User: The target is a DUF1553 domain-containing protein from Planctomycetota.

Target sequence: MNSPVMASAINGNRPFTAIGKILHEQPDDREAASMLYLRTLARHPTDRELNLCLDHVKEVGNRNDAFEDIFWSLLNSTEFIHRK

Starting antibody Fv: VH: QVQLVQSGAEVKKPGASVKVSCKASGYTFTENNMHWVRQAPGQGLEWMGTIILNNGFTNYAQKFQGRVSMTRDTSTSTVYMELSSLRYEDTAVYYCARQKLTYVGGLPNLGPVGLEYWGQGTLVTVSS VL: QSVLTQPASVSGSPGQSITISCTGTSSDVRRLRYVSWYQQHPGKAPKLMIYEVSKRPSGVSSRFSGSKSGNTASLTISGLQAEDEADYYCFSKGKYMTFVFGGGTKLTVL

Co-folded model of the target and the binder:
Amino acid sequence: MNSPVMASAINGNRPFTAIGKILHEQPDDREAASMLYLRTLARHPTDRELNLCLDHVKEVGNRNDAFEDIFWSLLNSTEFIHRK
Amino acid sequence: QVQLVQSGAEVKKPGASVKVSCKASGYTFTENNMHWVRQAPGQGLEWMGTIILNNGFTNYAQKFQGRVSMTRDTSTSTVYMELSSLRYEDTAVYYCARQKLTYVGGLPNLGPVGLEYWGQGTLVTVSS
Amino acid sequence: QSVLTQPASVSGSPGQSITISCTGTSSDVRRLRYVSWYQQHPGKAPKLMIYEVSKRPSGVSSRFSGSKSGNTASLTISGLQAEDEADYYCFSKGKYMTFVFGGGTKLTVL
């Protein structure tokens, strides 16, 4: 279940409060990606999805920028359920 | 053929609200993001926000946070932008513009595509 | 502050090549990989000319090309024609999953 804090942070341009906390708490990129999936899609990424995320982090070369892209991608996913 | 048709021009008083509509046709409505962009007379383009059409998630420019609300009605393929507490400087042409999702291995928007299609614009005039 | 800086105006003669710059801060260098460019004639909606730095949508003349180097993206118009006289805007992602337009550049064809 997505926490009430994550739901509130997504609405109204506060996603970095939640993303920043995730990235700080999860210095391992695999774990950070997994947490983003859990908080948005309520599931773990597949191996293919995880590898795409890690490849993107490497290509971008800045961790925060790359995970912003990944988060945006997850929010654009047809699996993402936004209640309101 | 993709088409975005916006509601007509409006004249509003300061302090009022305006709701501009953008009706989409010619593509799968929920596979796109809709952006709202405004342009004051003689000025440049100003991004206001984005709505993800498949789930209604919104992201607004900080300048408009608290005054703007973007919604969609999937049954009519229509997107709405409402701006409240209008000021004289909100006089502008308001555009809707479509961002087509680009997928990389099942993840959309890792390779963004620009704003391909634009509505014709809606003039909103704020005057006493 | 997510400002993309463009020159206010540029000019060129028919047949020449011109380049319009779009400069971000050093923190914007990676985000300029998503830059797109829009042409706007007076009274008209903007038209997408270039996306993802250098890609052209279907129907856009090959006279339009895009590139980037460091924190500057560039739109180049070769074989300049009178119809190219318009305002040009760059557009890219900003911080916090927001987006930003450059201030715009008026191109005059002399």

Expert: All structures and binding outcomes here come from computation rather than measurement.

User: Numbering each chain sequentially, with target residues unprefixed, the first candidate changes H:Ile52 to Thr, L:Arg33 to Asn, L:Tyr34 to Ser and L:Phe99 to Tyr. H:Ile52 touches Trp72, Leu75 and Asn76, L:Arg33 pairs with Glu59, L:Tyr34 hydrogen-bonds to Asp69, and L:Phe99 has no stable partner. What happens?

Expert: This is predicted to weaken binding. No reliable pose emerges, though losing both hydrophobic packing and a salt bridge could explain it.

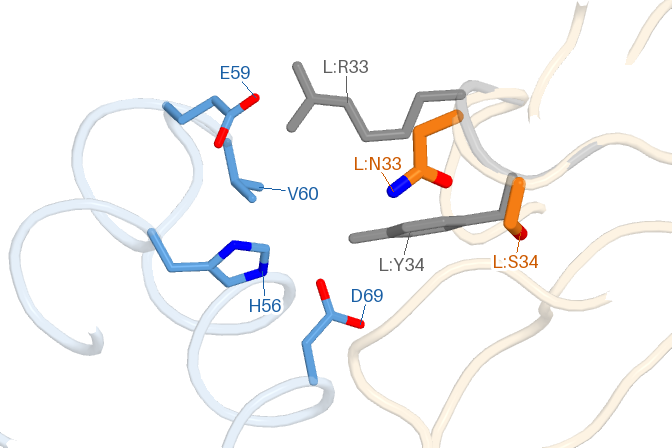
L:Arg33 to Asn and L:Tyr34 to Ser are overlaid on the earlier pose, with old side chains gray, new ones orange, and target Glu59 and Asp69 blue. Throughout, dashed lines are the polar contacts of just the one model drawn; the text goes by what most predictions agree on, which may be fewer bonds.

User: What about H:Phe57 to Tyr, L:Arg30 to Tyr and L:Arg33 to Ser? The phenylalanine contacts Ile10, Leu75 and His82, and the arginines pair with Asp65 and Glu59.

Expert: The set is predicted to diminish binding. The pose shifts, H:Tyr57 meets Asn76, and both salt bridges vanish. Neutral residues probably suit this acidic surface less well.

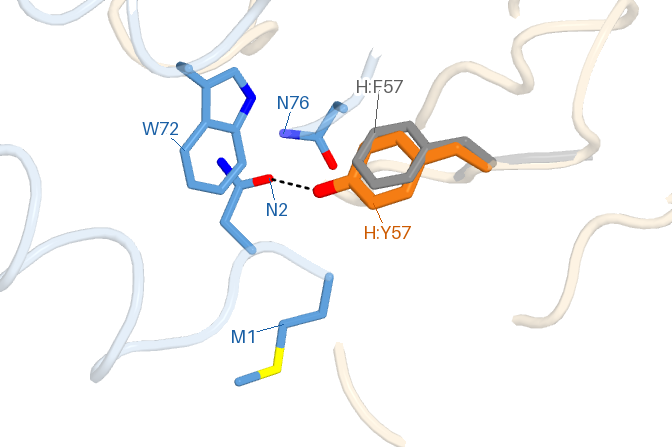
H:Phe57 to Tyr appears near target Trp72 and Asn76, with the old binder overlaid on the new pose.

User: And H:Asn54 to Tyr, L:Arg30 to His and L:Tyr96 to Arg? The originals contact the Ser77 backbone, Asp65 and Phe16, respectively.

Expert: Binding is predicted to weaken. In an altered pose, H:Tyr54 touches Ile81, L:His30 touches Val60 and L:Arg96 stays against Phe16. Losing the Asp65 salt bridge and contacts with Leu75 may be responsible.

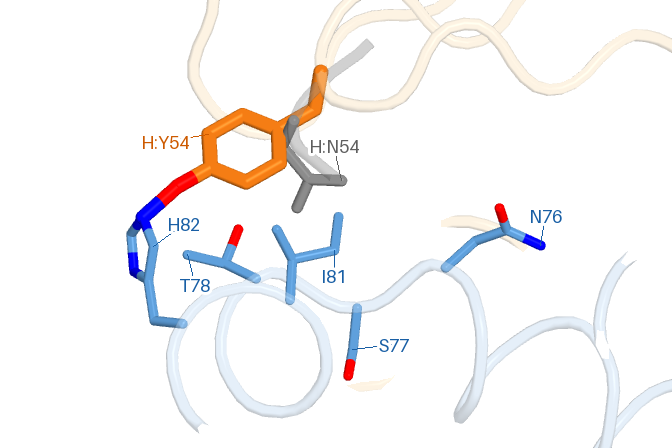
H:Asn54 to Tyr is shown with target Ser77 and Ile81.

User: Consider H:Asn109 to Gly, L:Arg31 to Tyr and L:Met97 to Arg. In order, the originals hydrogen-bond to Asn76, pair with Asp65 and rest against Trp72.

Expert: This is predicted to diminish binding sharply, and the pose is uncertain. Burying a charge beside Trp72 could be costly, but no replacement is isolated.

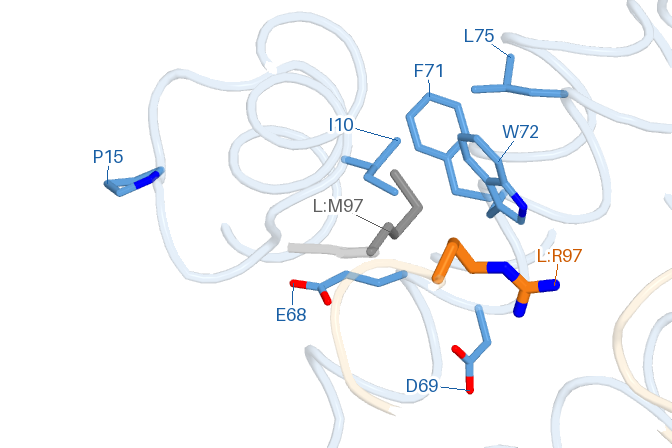
L:Met97 to Arg is shown with target Phe71, Trp72 and Leu75.

User: What if H:Asn109 to Gly comes with H:Val104 to Ile, L:Arg31 to Gly and L:Tyr34 to Gly? The old residues meet Asn76, Leu52 (marginally), Asp65 and Asp69.

Expert: The combination is predicted to weaken binding. Without a dependable pose, contacts cannot say why, though the glycines in the light chain may loosen their loop.

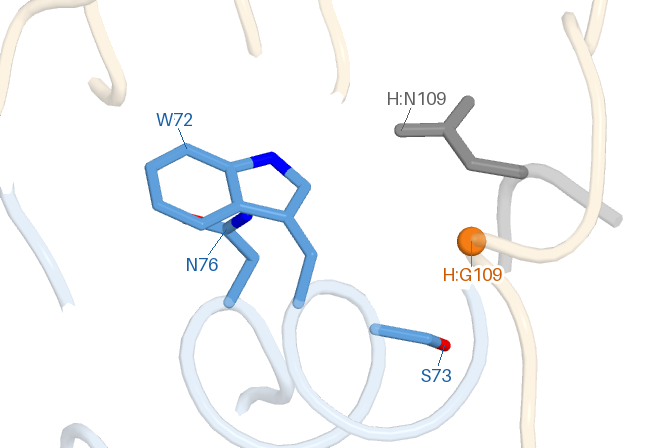
H:Asn109 to Gly appears beside target Ser73 and Asn76.

User: Next are H:Asn55 to Leu, H:Phe57 to Val, H:Pro108 to Leu and L:Tyr96 to Asn. The first two contact the Leu75 and His82 patch, the proline meets Ser73, Asn76 and Ser77, and the tyrosine meets Phe16.

Expert: Predicted binding is about unchanged, so the start remains the current lead. H:Leu55 touches Phe80, H:Val57 touches Pro15, and H:Leu108 touches Leu52 and Ser73. L:Asn96 adds Thr17 and a backbone hydrogen bond to Glu68. These gains may offset losses, including H:Leu110's packing against Asp69 and Ile70.

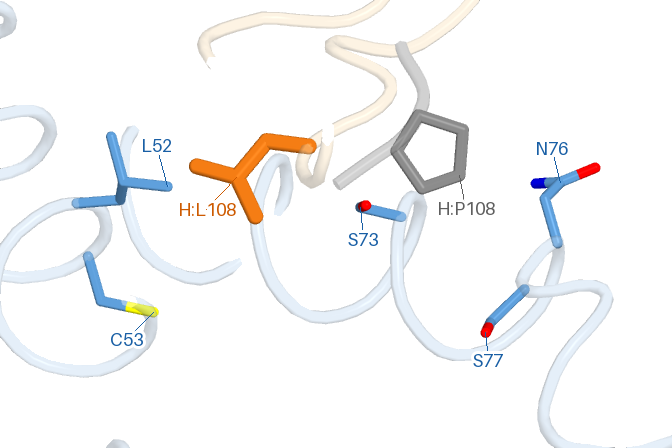
H:Pro108 to Leu is shown with target Leu52 and Ser73.

User: What of H:Thr50 to Met, H:Asn55 to Leu, L:Lys93 to Glu and L:Met97 to Leu? H:Thr50 and L:Met97 touch Trp72, H:Asn55 hydrogen-bonds to the Leu75 backbone, and L:Lys93 pairs with Asp69.

Expert: They are predicted to weaken binding greatly. The pose is unreliable, but repulsion between the new glutamate and Asp69 is a plausible cause.

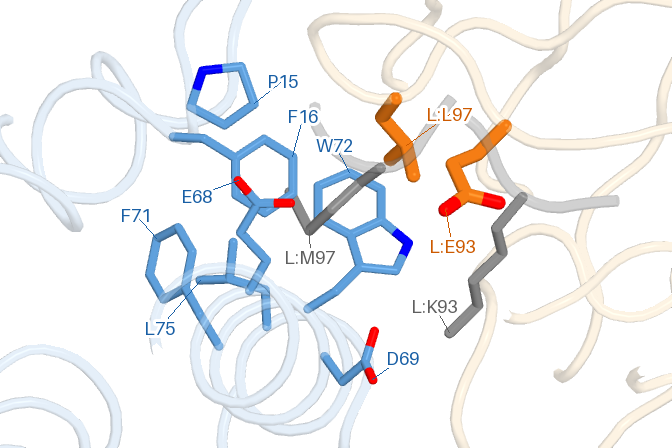
L:Met97 to Leu and L:Lys93 to Glu appear with target Glu68, Asp69 and Trp72.

User: How does H:Glu31 to Asn fare? The glutamate has no lasting target contact.

Expert: It is predicted to strengthen binding and gives the new current lead. H:Asn31 rests against Thr78, and L:Tyr96 gains Thr17. The added packing may help, as may shedding a negative charge when facing an acidic target surface.

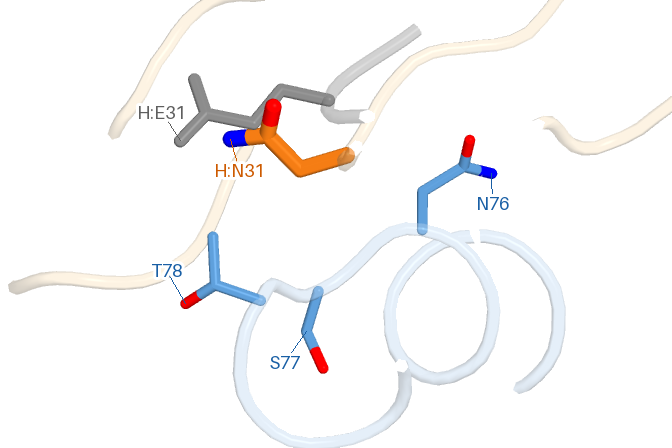
H:Glu31 to Asn appears near target Thr78, with the old binder overlaid on the new pose.

User: And H:Gln99 to Leu? The glutamine lies against Trp72.

Expert: That is predicted to diminish binding. Leucine loses the Trp72 contact, and L:Arg31 loses a hydrogen bond to the Val60 backbone. A polar side chain may support this loop better.

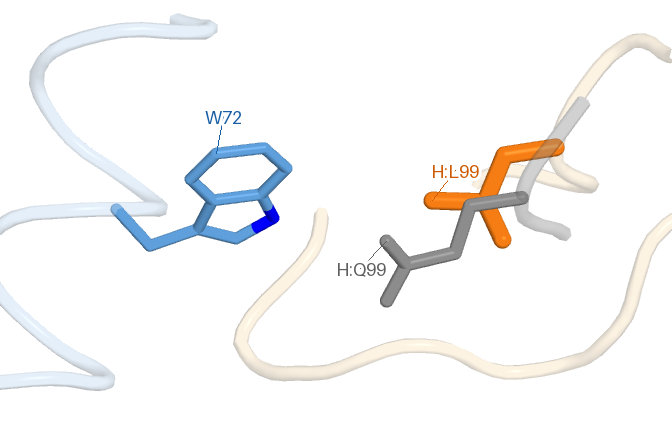
H:Gln99 to Leu is shown with target Trp72.

User: Take H:Asn109 to Gly, H:Gly114 to Thr and L:Tyr34 to Leu. In the current lead, the asparagine's backbone hydrogen-bonds to Ser73, the glycine has no regular partner, and the tyrosine bonds to Asp69.

Expert: This candidate is predicted to boost binding, and all three replacements carry forward. None of the new residues keeps a target contact, but the pose moves, bringing H:Phe57 and H:Asn59 against Trp72 and H:Leu101 against Asn76. The benefit seems indirect and cannot be assigned to one replacement.

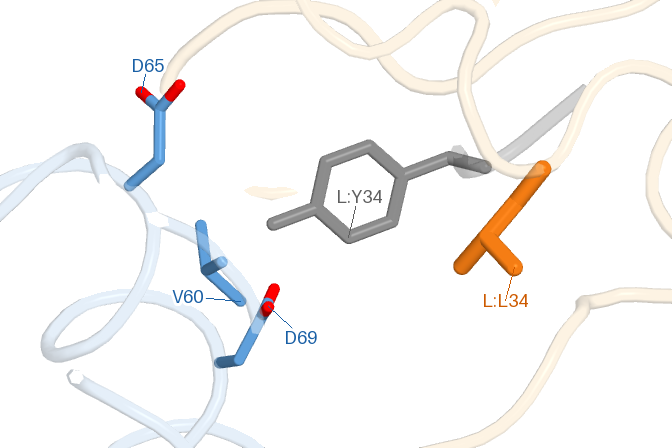
L:Tyr34 to Leu is shown with target Val60, Asp65 and Asp69.

User: What does L:Arg31 to Gln do? The arginine forms salt bridges with Asp65 and Glu68.

Expert: It is predicted to leave binding much the same and is not kept. Glutamine holds neither partner, but L:Arg30 picks up Asp65, which probably compensates.

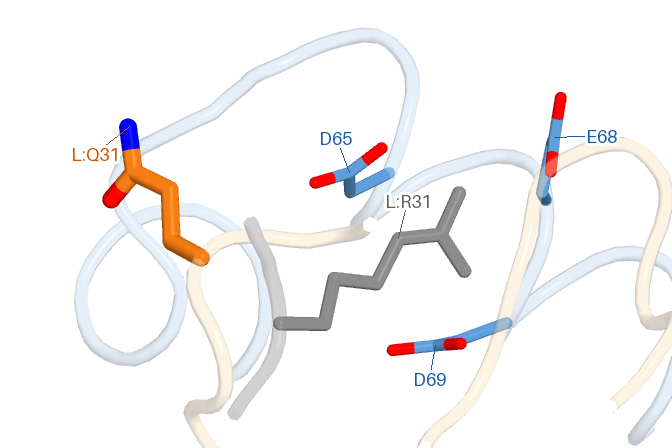
L:Arg31 to Gln appears with target Asp65 and Glu68.

User: How about H:Thr50 to Tyr, H:Gly105 to Lys, H:Leu107 to Asn and L:Lys95 to Asn? The leucine sits against Leu52. The threonine grazes Trp72, the glycine Arg48 and Leu52, and the lysine Glu68.

Expert: Together they are predicted to weaken binding. H:Tyr50 settles against Trp72 while H:Phe57 and H:Asn59 lose it, and H:Asn107 only brushes Leu52. Poorer packing may outweigh L:Lys93's new salt bridges to Asp65 and Glu68.

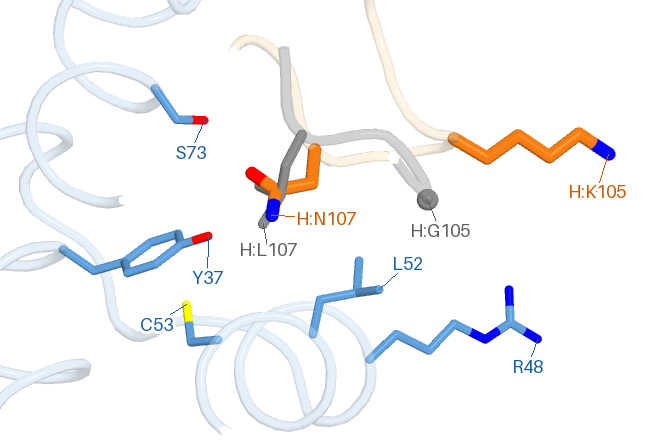
H:Leu107 to Asn and H:Gly105 to Lys appear with target Arg48 and Leu52.

User: And H:Phe57 to His, H:Pro108 to Arg and L:Arg33 to Val? The phenylalanine touches Ile10, Trp72, Leu75 and His82, the proline meets Ser73 and Asn76, and the arginine now touches Val60 and pairs with Asp69.

Expert: Binding is predicted to diminish steeply, with no trustworthy pose. A less hydrophobic ring, a less rigid loop and a missing salt bridge could each contribute.

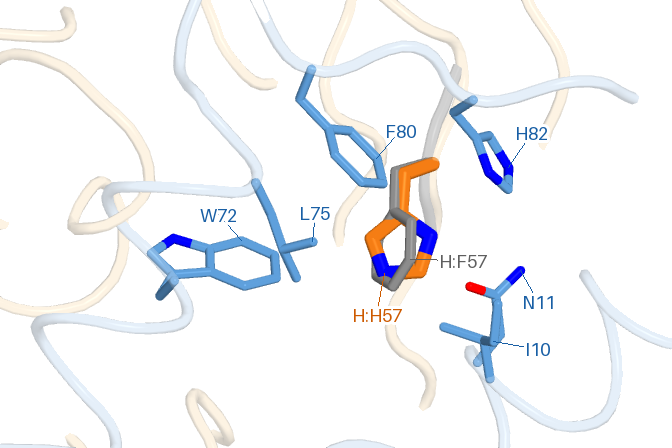
H:Phe57 to His is overlaid on the earlier pose near target Trp72, Leu75 and His82.

User: Consider H:Gln99 to Asn, H:Val104 to Ile, H:Leu107 to Met and L:Gly94 to Ser. The glutamine now lacks a stable contact, the valine grazes Leu52, the leucine rests against Leu52, and the glycine brushes Glu68.

Expert: The set is predicted to strengthen binding and becomes the current lead. H:Met107 reaches both Leu52 and Cys53, suggesting that a longer, flexible hydrophobic chain fits there. The other three make little or no contact. Elsewhere, H:Phe57 and H:Asn59 leave Trp72, H:Asn59 meets Phe16, and hydrogen bonds link H:Gln62 to Arg14 and the L:Met97 backbone to Glu68. This candidate alone cannot apportion the credit.

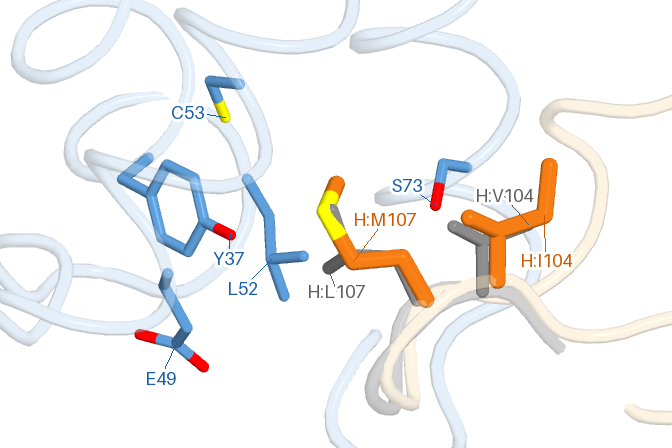
H:Leu107 to Met and H:Val104 to Ile appear with target Leu52 and Cys53.

User: What about H:Asn59 to Lys, H:Ile104 to Pro, H:Pro108 to Arg and L:Tyr96 to Phe? The asparagine touches Phe16, the isoleucine grazes Leu52, the proline meets Ser73 and Asn76, and the tyrosine meets Phe16, Thr17 and Glu68.

Expert: These are predicted to weaken binding severely. In a shifted pose, H:Lys59 bonds to the Gly12 backbone, H:Pro104 disengages, H:Arg108 keeps only Ser73, and L:Phe96 lies among Pro15, Glu68, Phe71, Trp72 and Leu75. The rearrangement may cost more than it gains, as H:Thr50 loses Trp72 and H:Gln62 loses Arg14.

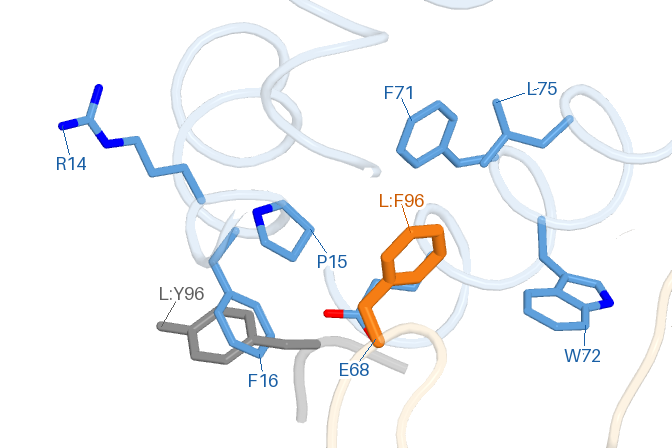
L:Tyr96 to Phe is shown with target Pro15, Phe16, Phe71 and Trp72.

User: Next come H:Met107 to Ser, H:Pro108 to Leu and L:Arg30 to Ser. The methionine covers Leu52 and Cys53, the proline meets Ser73 and Asn76, and the arginine touches Asn62 and pairs with Asp65.

Expert: The trio is predicted to diminish binding greatly. H:Ser107 and H:Leu108 only skim the target, and L:Ser30 has no stable partner. Lost packing and lost charge pairing are both possible causes.

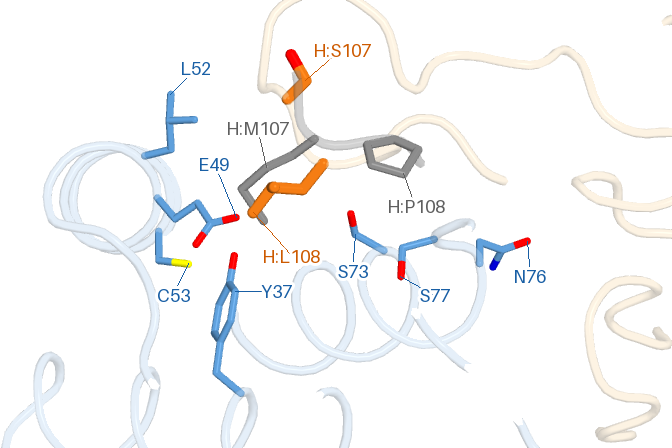
H:Pro108 to Leu and H:Met107 to Ser appear with target Leu52, Cys53 and Ser73.

User: And L:Arg30 to Ser alone, at that same contact with Asn62 and Asp65?

Expert: By itself it is predicted to weaken binding sharply. Serine holds neither residue, the pose moves, and heavy-chain contacts with Arg14, Arg48 and Asn76 disappear, even though L:Arg33 takes up Asp65. L:Arg30 therefore seems to anchor the binder's orientation.

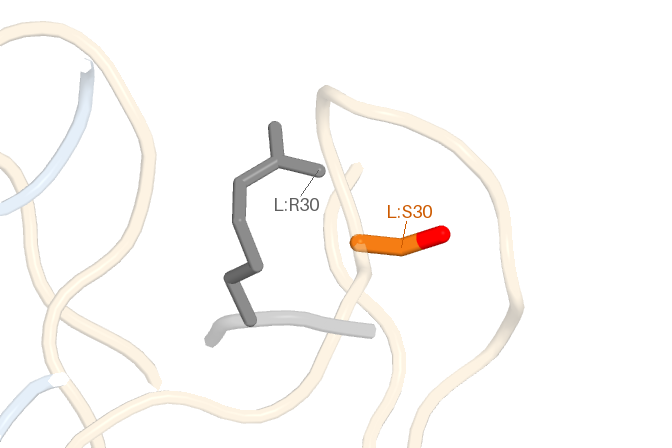
L:Arg30 to Ser is shown with the old binder overlaid on the new pose and no target residue close enough to draw.

User: What does L:Ser94 to Gly do? The serine only brushes Glu68.

Expert: The reversal is predicted to diminish binding, so serine stays. Glycine brushes Glu68 too, so direct contact does not explain it. Hydrogen bonds to Arg14 and Arg48 are lost, suggesting that serine steadies the loop and the wider fit.

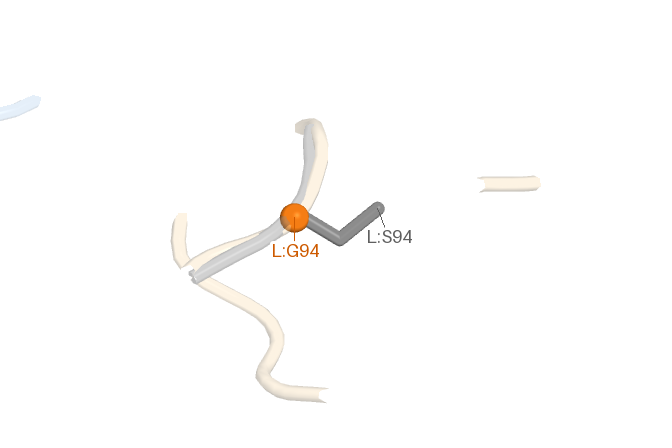
L:Ser94 to Gly is shown with no target residue close enough to draw.

User: Which design is best overall?

Expert: The current lead, which carries H:Glu31 to Asn, H:Gln99 to Asn, H:Val104 to Ile, H:Leu107 to Met, H:Asn109 to Gly, H:Gly114 to Thr, L:Tyr34 to Leu and L:Gly94 to Ser. Together these are predicted to strengthen binding greatly over the start, with a confidently modelled interface.

Final sequence: VH: QVQLVQSGAEVKKPGASVKVSCKASGYTFTNNNMHWVRQAPGQGLEWMGTIILNNGFTNYAQKFQGRVSMTRDTSTSTVYMELSSLRYEDTAVYYCARNKLTYIGGMPGLGPVTLEYWGQGTLVTVSS VL: QSVLTQPASVSGSPGQSITISCTGTSSDVRRLRLVSWYQQHPGKAPKLMIYEVSKRPSGVSSRFSGSKSGNTASLTISGLQAEDEADYYCFSKSKYMTFVFGGGTKLTVL

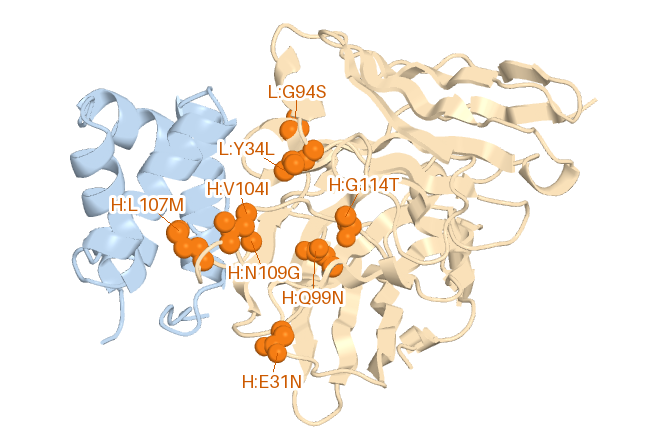
The whole final complex has the target in pale blue, the binder in pale orange and the changed side chains as orange spheres.

User: What does this target want from a binder?

Expert: The predictions favor positive side chains facing the acidic helix, above all L:Arg30 at Asp65, with L:Arg33 and L:Lys93 at Asp69. They also favor hydrophobic packing: H:Ile52, H:Phe57 and L:Met97 around Trp72 and Leu75, H:Met107 on Leu52 and Cys53, H:Leu110 by His56 and Ile70, and L:Tyr96 on Phe16. H:Pro108 supplies a backbone hydrogen bond to Ser73, and small polar residues suit H:31, H:99 and L:94.

They disfavor removing L:Arg30, leucine at H:99 and glycine at L:94. On evidence from combined replacements only, they also disfavor an acid at L:93, neutral residues at L:33, arginine at H:108 or L:97, and short polar side chains at H:107.